Engineer: The target is YbeY, a bacterial endoribonuclease, from Candidatus Uhrbacteria, and this may be one domain of it: MLKADWSNSPLSEKSQMEILREVSLILKIKKDLLVSLAFVSPAIIKKLNGNYRGKDKVTDVLSFPFINVDNLVGEVLVCLEQAKKQAEEFQHSLEEEITILLVHGLIHLFGFDHLKKLEAEKMFALQKKVLKKLDIDWEIPEAG

Engineer: The starting binder, a nanobody numbered sequentially along the chain, is this: EVQLVESGGGLVQAGGSLRLSCVASGISIKDNFLAWYRQPPGNERDWVATIDGDETDYADSVKGRFTVSRDNAKNTLYLQMNSLEPEDTATYYCWDISYAIWGQGTLVTVSS

Backbone model:
Amino acid sequence: MLKADWSNSPLSEKSQMEILREVSLILKIKKDLLVSLAFVSPAIIKKLNGNYRGKDKVTDVLSFPFINVDNLVGEVLVCLEQAKKQAEEFQHSLEEEITILLVHGLIHLFGFDHLKKLEAEKMFALQKKVLKKLDIDWEIPEAG
Amino acid sequence: EVQLVESGGGLVQAGGSLRLSCVASGISIKDNFLAWYRQPPGNERDWVATIDGDETDYADSVKGRFTVSRDNAKNTLYLQMNSLEPEDTATYYCWDISYAIWGQGTLVTVSS
């Protein structure tokens, strides 16, 4: 079961538990694993995106996987202000947008990436299955 | 102690074949979500294949040439690699997603 250390989360405990449960089920997690989930400012996430991904821009979510560090899988950082913008743009609730971003970040911690087309298809298929269980009808983004 | 140990790597000519093994100890791989990744020299780890129950998926670059399988009795994950190309040169890692543990890797070098 995925367990999380939440920092500055706007989600209810019920929503937090449901997200972790559904990601745990789709990935067939068989051990108590710890993730760090934090909501950060645009300034903080822009700096981290610049330092670690070479992009000096605000982004919606960053994932930092750890390799074989006991039960600690990694960290997911969500920019709450960017999530608010995207919720308005996509015309769904802030809670739905945050859930989309967290599920994306969690799946990314387990080695899935979307920089290559076919790997992105696998990652997005897992993401869509989880979001459907959370009652979010999410469409896989089209490339370019 | 929980370990995944890869073996079967080595030097092979283009067009050749290798079978990689990943032997687990301290855990059972039965019904786990498992994957193979590879890291080409000077690059990041790339996804190669997943196996989840009876479902397998492959990166486009290896589809039709590589086959992932598991033998629950031997607690071993396999990667059969056929029609090898120089671009397949990498360190290959097994990944047990269910337990969040990586193996140490086995080097495959494909010469032209």

Engineer: Where does it sit on the target?

Analyst: On a patch that is both greasy and positively charged. The target offers hydrophobic L27, L33, F110, F112, L118 and L126, ringed by lysines K28, K30, K31, K116 and K122. In the starting model, the binder's CDR1 places F33 on L27, F112 and L126, and N32 on K30. In CDR2, D52 and D57 form salt bridges with K28 and K122. In CDR3, W95 and I97 cover the greasy centre, while S98 and Y99 meet K28, K30 and K31. All of this is computed: a model predicts the structures and its confidence in the interface decides each outcome, with no laboratory measurement behind either.

Engineer: Start in CDR2, with D52→N. How is the thermodynamic favourability of binding affected?

Analyst: It goes up, by prediction, so this mutant becomes the baseline. D52 makes a salt bridge with target K28; N52 replaces it with an H-bond and still packs there. The backbone of the binder's neighbouring D31 also gains an H-bond to K28. Perhaps a neutral, polar amide suits this spot well enough that the full charge isn't needed.

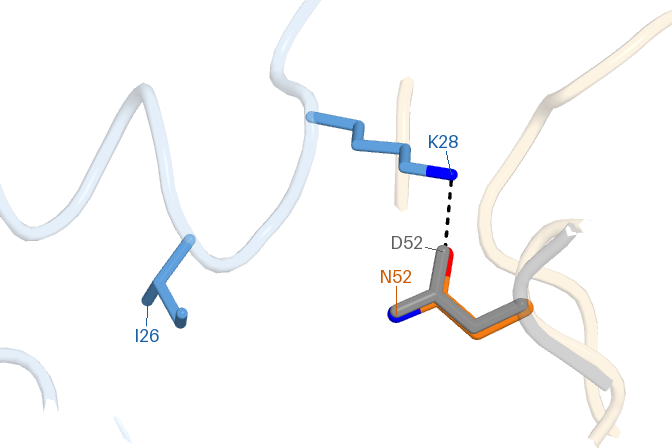
Close-up of D52→N, with the old side chain in gray, the new one in orange and target residues I26 and K28 in blue. The close-ups each come from a single predicted structure, whose polar contacts are dashed; the text goes by what most predictions agree on, which may be fewer bonds.

Engineer: Now CDR1. Evaluate F33→W: better binder, worse binder, or equivalent?

Analyst: Equivalent, as modelled, so the baseline stays with N52. F33 lies on target L27 and F112, and W33 covers those and L126 too. Elsewhere, though, W47, N52 and D60 lose packing on K122, K28 and L118. The larger aromatic ring probably gains about as much as the rest gives up.

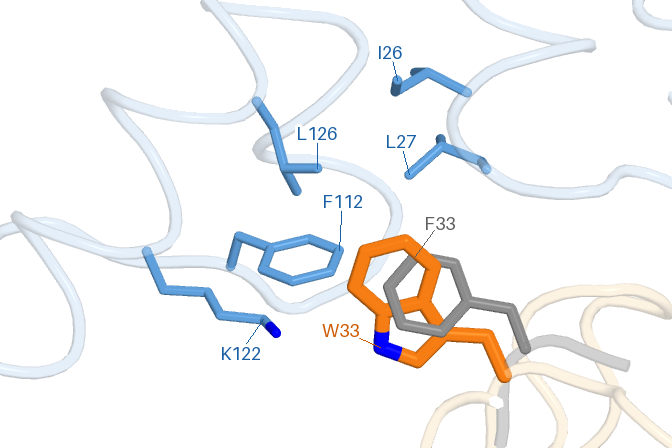
Close-up of F33→W with target residues I26, L27, F112, K122 and L126.

Engineer: I97 is in CDR3, against the greasy centre. Is binding better after I97→T, or not?

Analyst: Not; it's predicted to be worse, and the baseline is kept. I97 packs on target L27, F110 and F112, while T97 keeps only the first two. D57 and W102 also lose packing, on K122 and I67. Threonine is smaller and more polar than isoleucine, which likely makes it a poorer filler for a hydrophobic pocket.

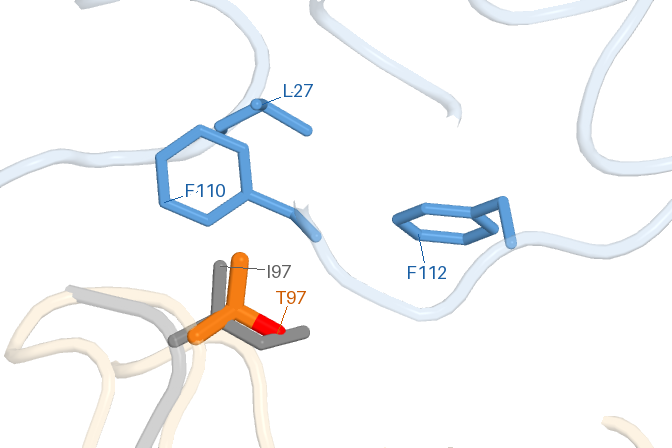
Close-up of I97→T with target residues L27, F110 and F112.

Engineer: Back to CDR1, where N32 meets target K30. True or false: the N32→K mutant would outperform the baseline in binding the target.

Analyst: False; it is expected to underperform by a wide margin, so N32 stays. N32 H-bonds to target K30 and packs on it. With K32 the model can't place the side chain with any confidence, so there are no new contacts to read. A likely reason is repulsion, since the mutation sets one positive charge against another.

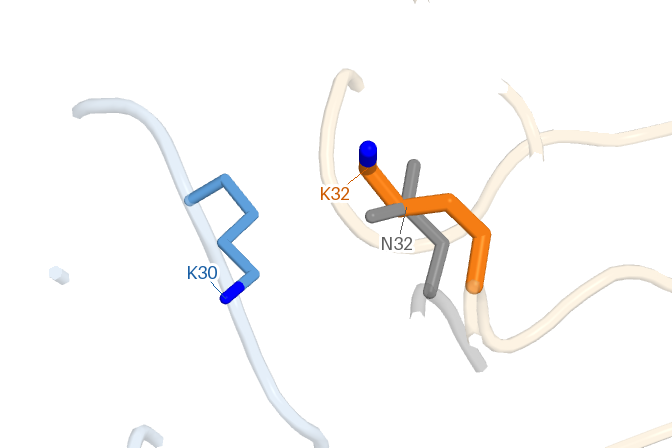
Close-up of N32→K with target residue K30.

Engineer: Next is a pair: N52→V in CDR2 and I101→L in CDR3, where I101 has no steady contact. What consequence do they have for the binding of the binder to the target?

Analyst: Binding becomes weaker in the prediction, and neither mutation is carried forward. V52 still packs on target K28 but loses the H-bond, as valine has no polar group to offer. D31's backbone H-bond to K28 goes as well. L101 only grazes N68. The lost polar contacts probably matter, though the pair can't be split here.

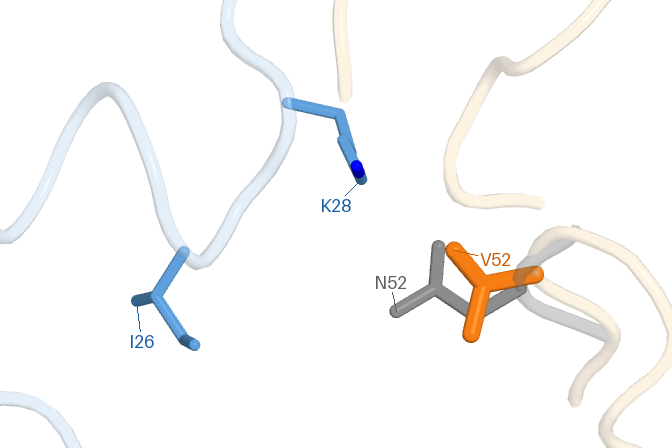
Close-up of N52→V with target residues I26 and K28.

Engineer: Another pair on the same baseline, N32→P with N52→K. How is the thermodynamic favourability of binding affected?

Analyst: It goes down, and the predicted drop is large; the baseline holds. P32 loses the H-bond and packing on target K30, and K52 keeps only a light touch on K28, I26 and L126. D31 does gain a salt bridge with K28, but the binder's K30 loses its backbone H-bond to the target's K30. Proline's side chain can't H-bond, and a lysine at 52 faces another lysine. Either could contribute.

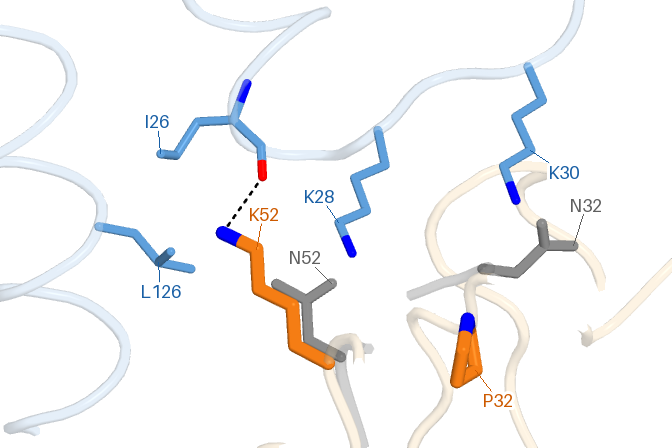
Close-up of N52→K and N32→P with target residues I26, K28, K30 and L126.

Engineer: Now G53→D in CDR2, together with I101→F in CDR3. Evaluate the pair: better binder, worse binder, or equivalent?

Analyst: Better binder, by prediction, and both mutations join N52 in the baseline. G53 hardly reaches target K28, whereas D53 forms a salt bridge with it. I101 has no steady contact, whereas F101 packs on N68. W47 loses its packing on K122. An acid beside a lysine is a natural match, but the gain belongs to the pair, not provably to either one.

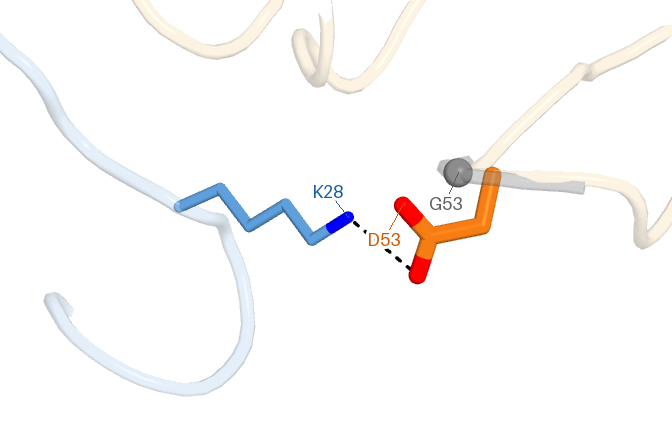
Close-up of G53→D with target residue K28.

Engineer: Take F33→R and D57→Y together. Is binding better afterwards, or not?

Analyst: Not. It's far worse in the model, so F33 and D57 remain. R33 still packs on target L27 and its side chain H-bonds to the backbone of I26, but it brings a positive charge close to K122. Y57 packs on K122 without D57's salt bridge. Together they add a positive charge and remove a negative one beside the same lysine, which probably hurts.

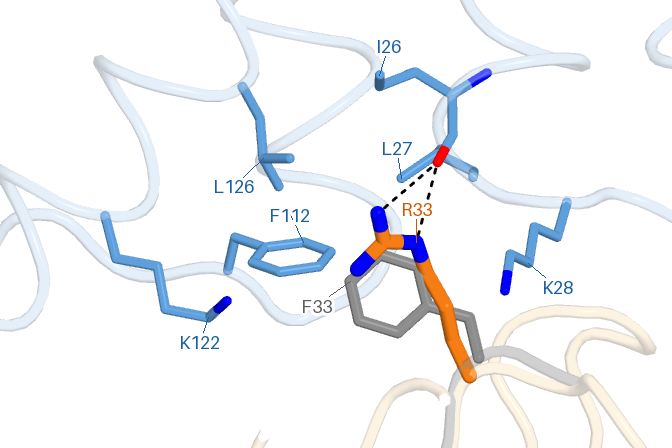
Close-up of F33→R with target residues I26, L27, K28, F112, K122 and L126.

Engineer: True or false: the N52→T, F101→Y double mutant would outperform the baseline in binding the target.

Analyst: False; it is predicted to underperform, and the baseline is unchanged. T52 packs on target K28 but doesn't make N52's H-bond. Y101 packs on N68 just as F101 does. The contacts point towards position 52, but this pair alone can't prove it.

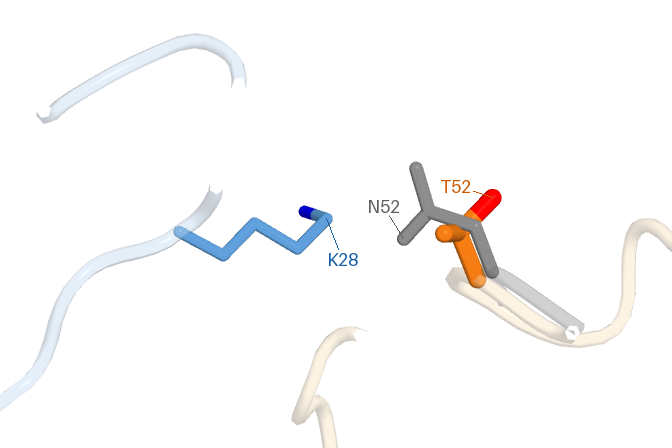
Close-up of N52→T with target residue K28.

Engineer: E55, also in CDR2, has no steady contact. What consequence does E55→D have for the binding of the binder to the target?

Analyst: None to speak of; predicted binding is about the same, and E55 stays. D55 does form a salt bridge with target K122, which E55 doesn't. D57 already pairs with that lysine, so a second acid may add little.

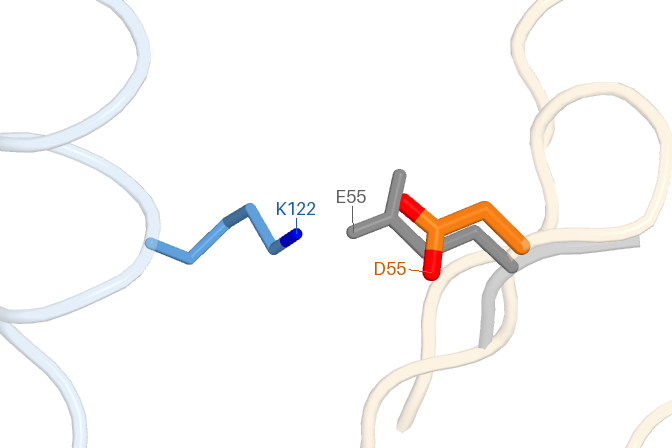
Close-up of E55→D with target residue K122.

Engineer: Now F101→Y by itself. How is the thermodynamic favourability of binding affected?

Analyst: It is essentially unaffected in the prediction, and the baseline keeps F101. Either aromatic ring packs on target N68, so the added hydroxyl seems to change little. This also bears on the earlier double mutant: with F101→Y neutral alone, its loss more likely comes from N52→T.

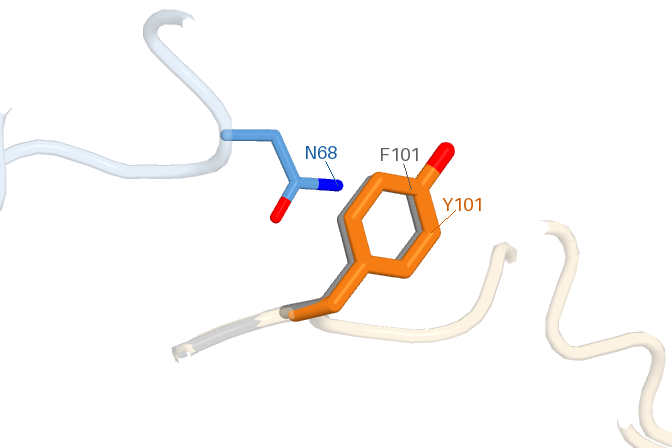
Close-up of F101→Y with target residue N68.

Engineer: Evaluate D53→E with F101→G: better binder, worse binder, or equivalent?

Analyst: Worse binder, and by a lot, as computed; the baseline stands. E53 keeps the salt bridge with target K28 and even packs on it. G101, with no side chain, loses N68, and neighbouring W102 loses both its packing on I67 and its backbone H-bond to N68. The visible damage is around position 101, though the two mutations aren't tested apart.

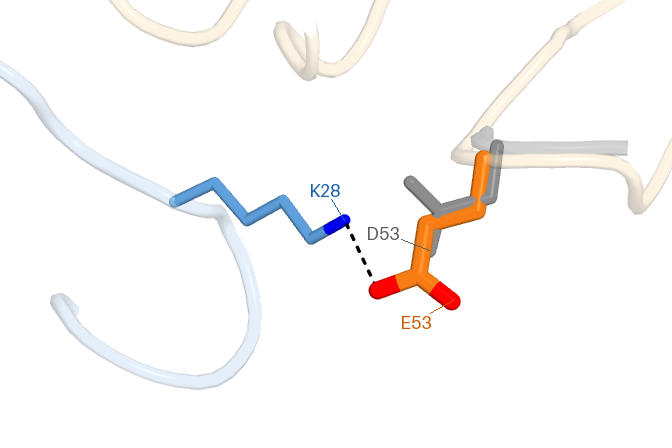
Close-up of D53→E with target residue K28.

Engineer: S98 is in CDR3, among the target's K28 and K30. Is binding better after S98→P, or not?

Analyst: Not; the model rates it far worse, so S98 stays. The side chain of S98 H-bonds to the backbone of target K28, and proline can't replace that. P98 does keep the backbone-to-backbone H-bond with K30 and packs on K28, I29 and K30. More packing evidently doesn't make up for the change, and the lost polar contact is the likeliest reason.

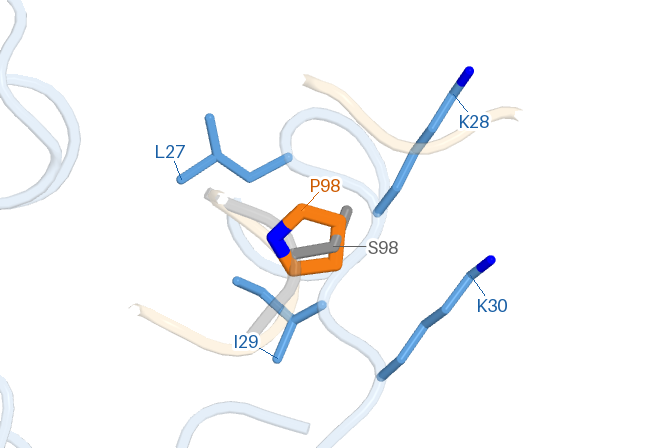
Close-up of S98→P with target residues L27, K28, I29 and K30.

Engineer: True or false: the D53→K, S98→Y double mutant would outperform the baseline in binding the target.

Analyst: False; it is predicted to fall far short, and the baseline remains. Neither new side chain is placed reliably, so their contacts can't be compared. What is at stake is D53's salt bridge with target K28 and S98's H-bonds to K28 and K30. Swapping an acid for a lysine opposite K28 reverses a favourable charge pairing, a plausible part of the loss.

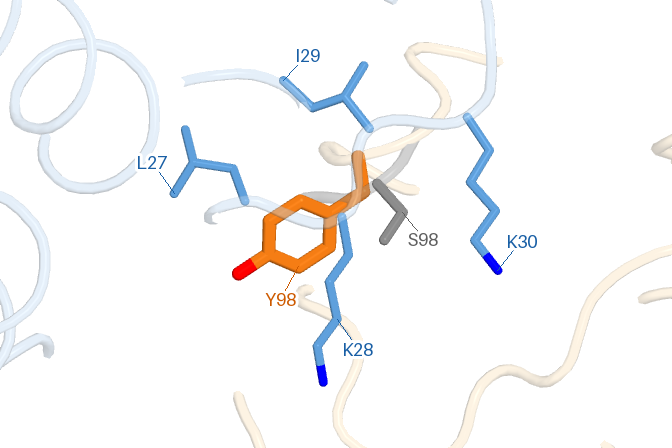
Close-up of S98→Y with target residues L27, K28, I29 and K30.

Engineer: What consequence does T50→S, in CDR2, have for the binding of the binder to the target?

Analyst: None that the prediction can distinguish, so T50 is kept. Both side chains only graze target K122. They are small, polar and alike, so a similar result is unsurprising.

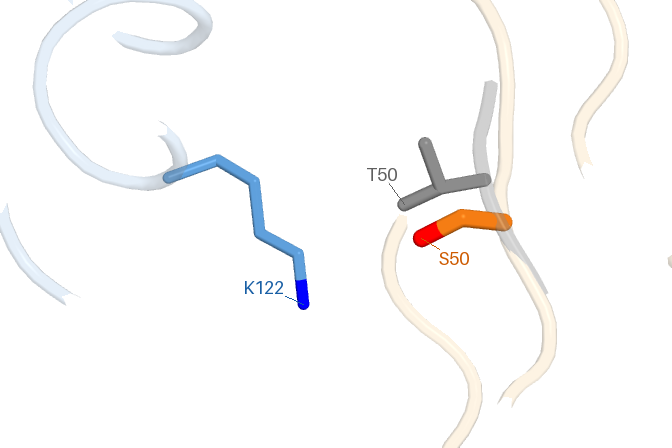
Close-up of T50→S with target residue K122.

Engineer: Next, Y99→S in CDR3. How is the thermodynamic favourability of binding affected?

Analyst: It goes down, by prediction, and Y99 stays. Y99 packs on target K30 and K31. S99 loses that packing, though its backbone gains an H-bond to K31. Next door, S98 shifts its packing from K30 to K28 and its side chain gains an H-bond to the backbone of L27. Serine is probably too small to replace the broad tyrosine ring over the lysines.

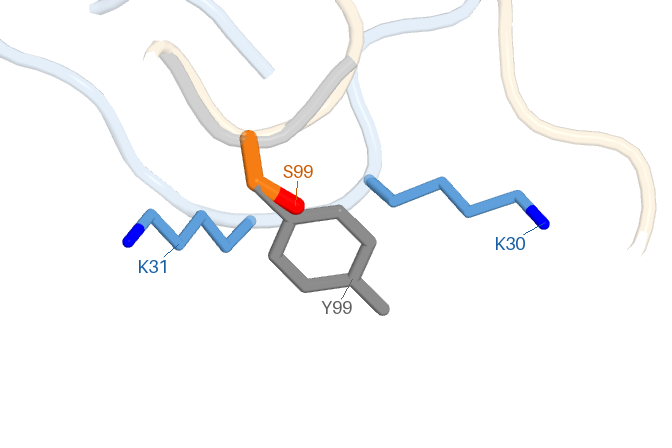
Close-up of Y99→S with target residues K30 and K31.

Engineer: Evaluate D53→L with Y99→D: better binder, worse binder, or equivalent?

Analyst: Worse binder, by a large predicted margin; neither is adopted. The model again gives no trustworthy placement for the new side chains. L53 can't form D53's salt bridge with target K28, and D99 lacks the ring that covers K30 and K31. D99's negative charge near those lysines evidently isn't enough to rescue the pair.

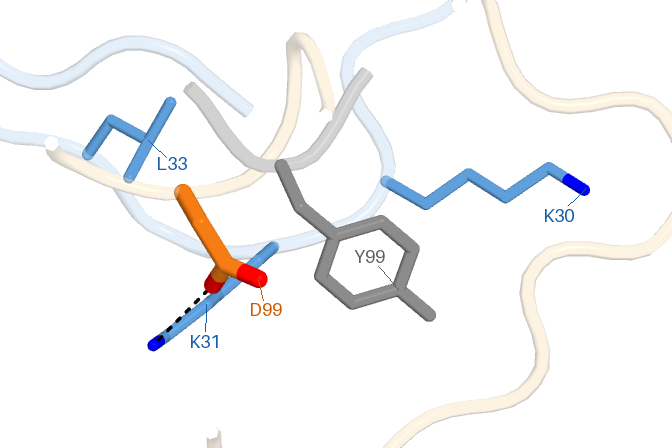
Close-up of Y99→D with target residues K30, K31 and L33.

Engineer: Now F33→Y in CDR1 and T50→H in CDR2, together. Is binding better afterwards, or not?

Analyst: Better, yes, in the prediction, and both enter the baseline. F33 packs on target L27; Y33 does so too, adds F112, and H-bonds to K122. T50 only brushes K122, whereas H50 packs on F112. Two aromatic side chains now meet a greasy, lysine-edged surface, which probably suits it, but the credit is shared.

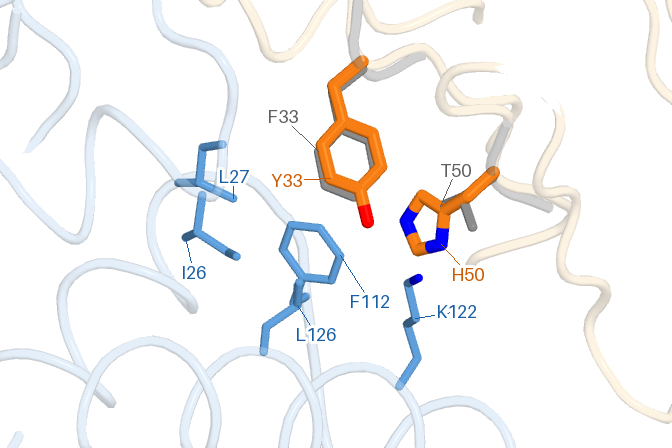
Close-up of F33→Y and T50→H with target residues I26, L27, F112, K122 and L126.

Engineer: Which design is best overall, and how does it compare with the start?

Analyst: This last mutant, carrying F33→Y, T50→H, D52→N, G53→D and I101→F. It is predicted to be far better than the start, with a confidently modelled interface. Its sequence is: EVQLVESGGGLVQAGGSLRLSCVASGISIKDNYLAWYRQPPGNERDWVAHINDDETDYADSVKGRFTVSRDNAKNTLYLQMNSLEPEDTATYYCWDISYAFWGQGTLVTVSS

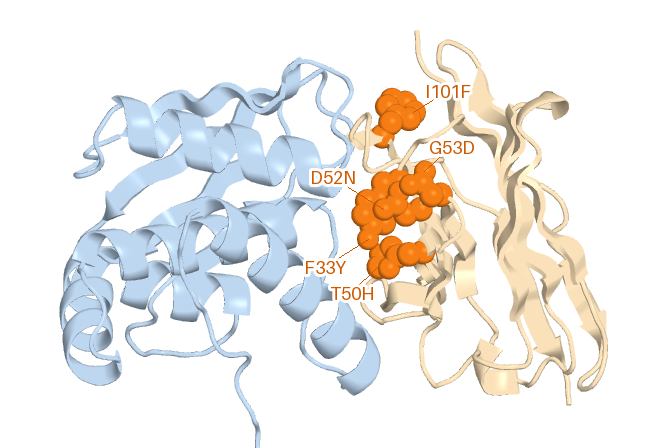
The whole final complex, with the target in pale blue, the binder in pale orange and the side chains that differ from the start as orange spheres.

Engineer: So what does this target want from a binder?

Analyst: The predictions favor an aromatic at 33 over L27 and F112: F and W score alike, and Y does better alongside H50. They favor isoleucine at 97 in the greasy centre, and tyrosine at 99 over K30 and K31.

Engineer: And the polar positions?

Analyst: They favor asparagine at 32 for K30, asparagine at 52 for K28, and serine at 98 for the backbone of K28. At 52, N beats D, and V, T and K all appear in weaker mutants, though only the T result is partly untangled from its partner. D53 and D57 look useful against K28 and K122, but each is tested only in pairs. An aromatic at 101 also looks helpful, with F and Y equivalent.

Engineer: What should a designer avoid?

Analyst: Adding positive charge facing the lysines: K32 is far worse alone, and K52, K53 and R33 all sit in far worse pairs. Avoid, too, trimming the side chains at 97 and 99. And don't count contacts as gains in themselves: D55 adds a salt bridge for no predicted benefit, and P98 packs more widely yet fares far worse.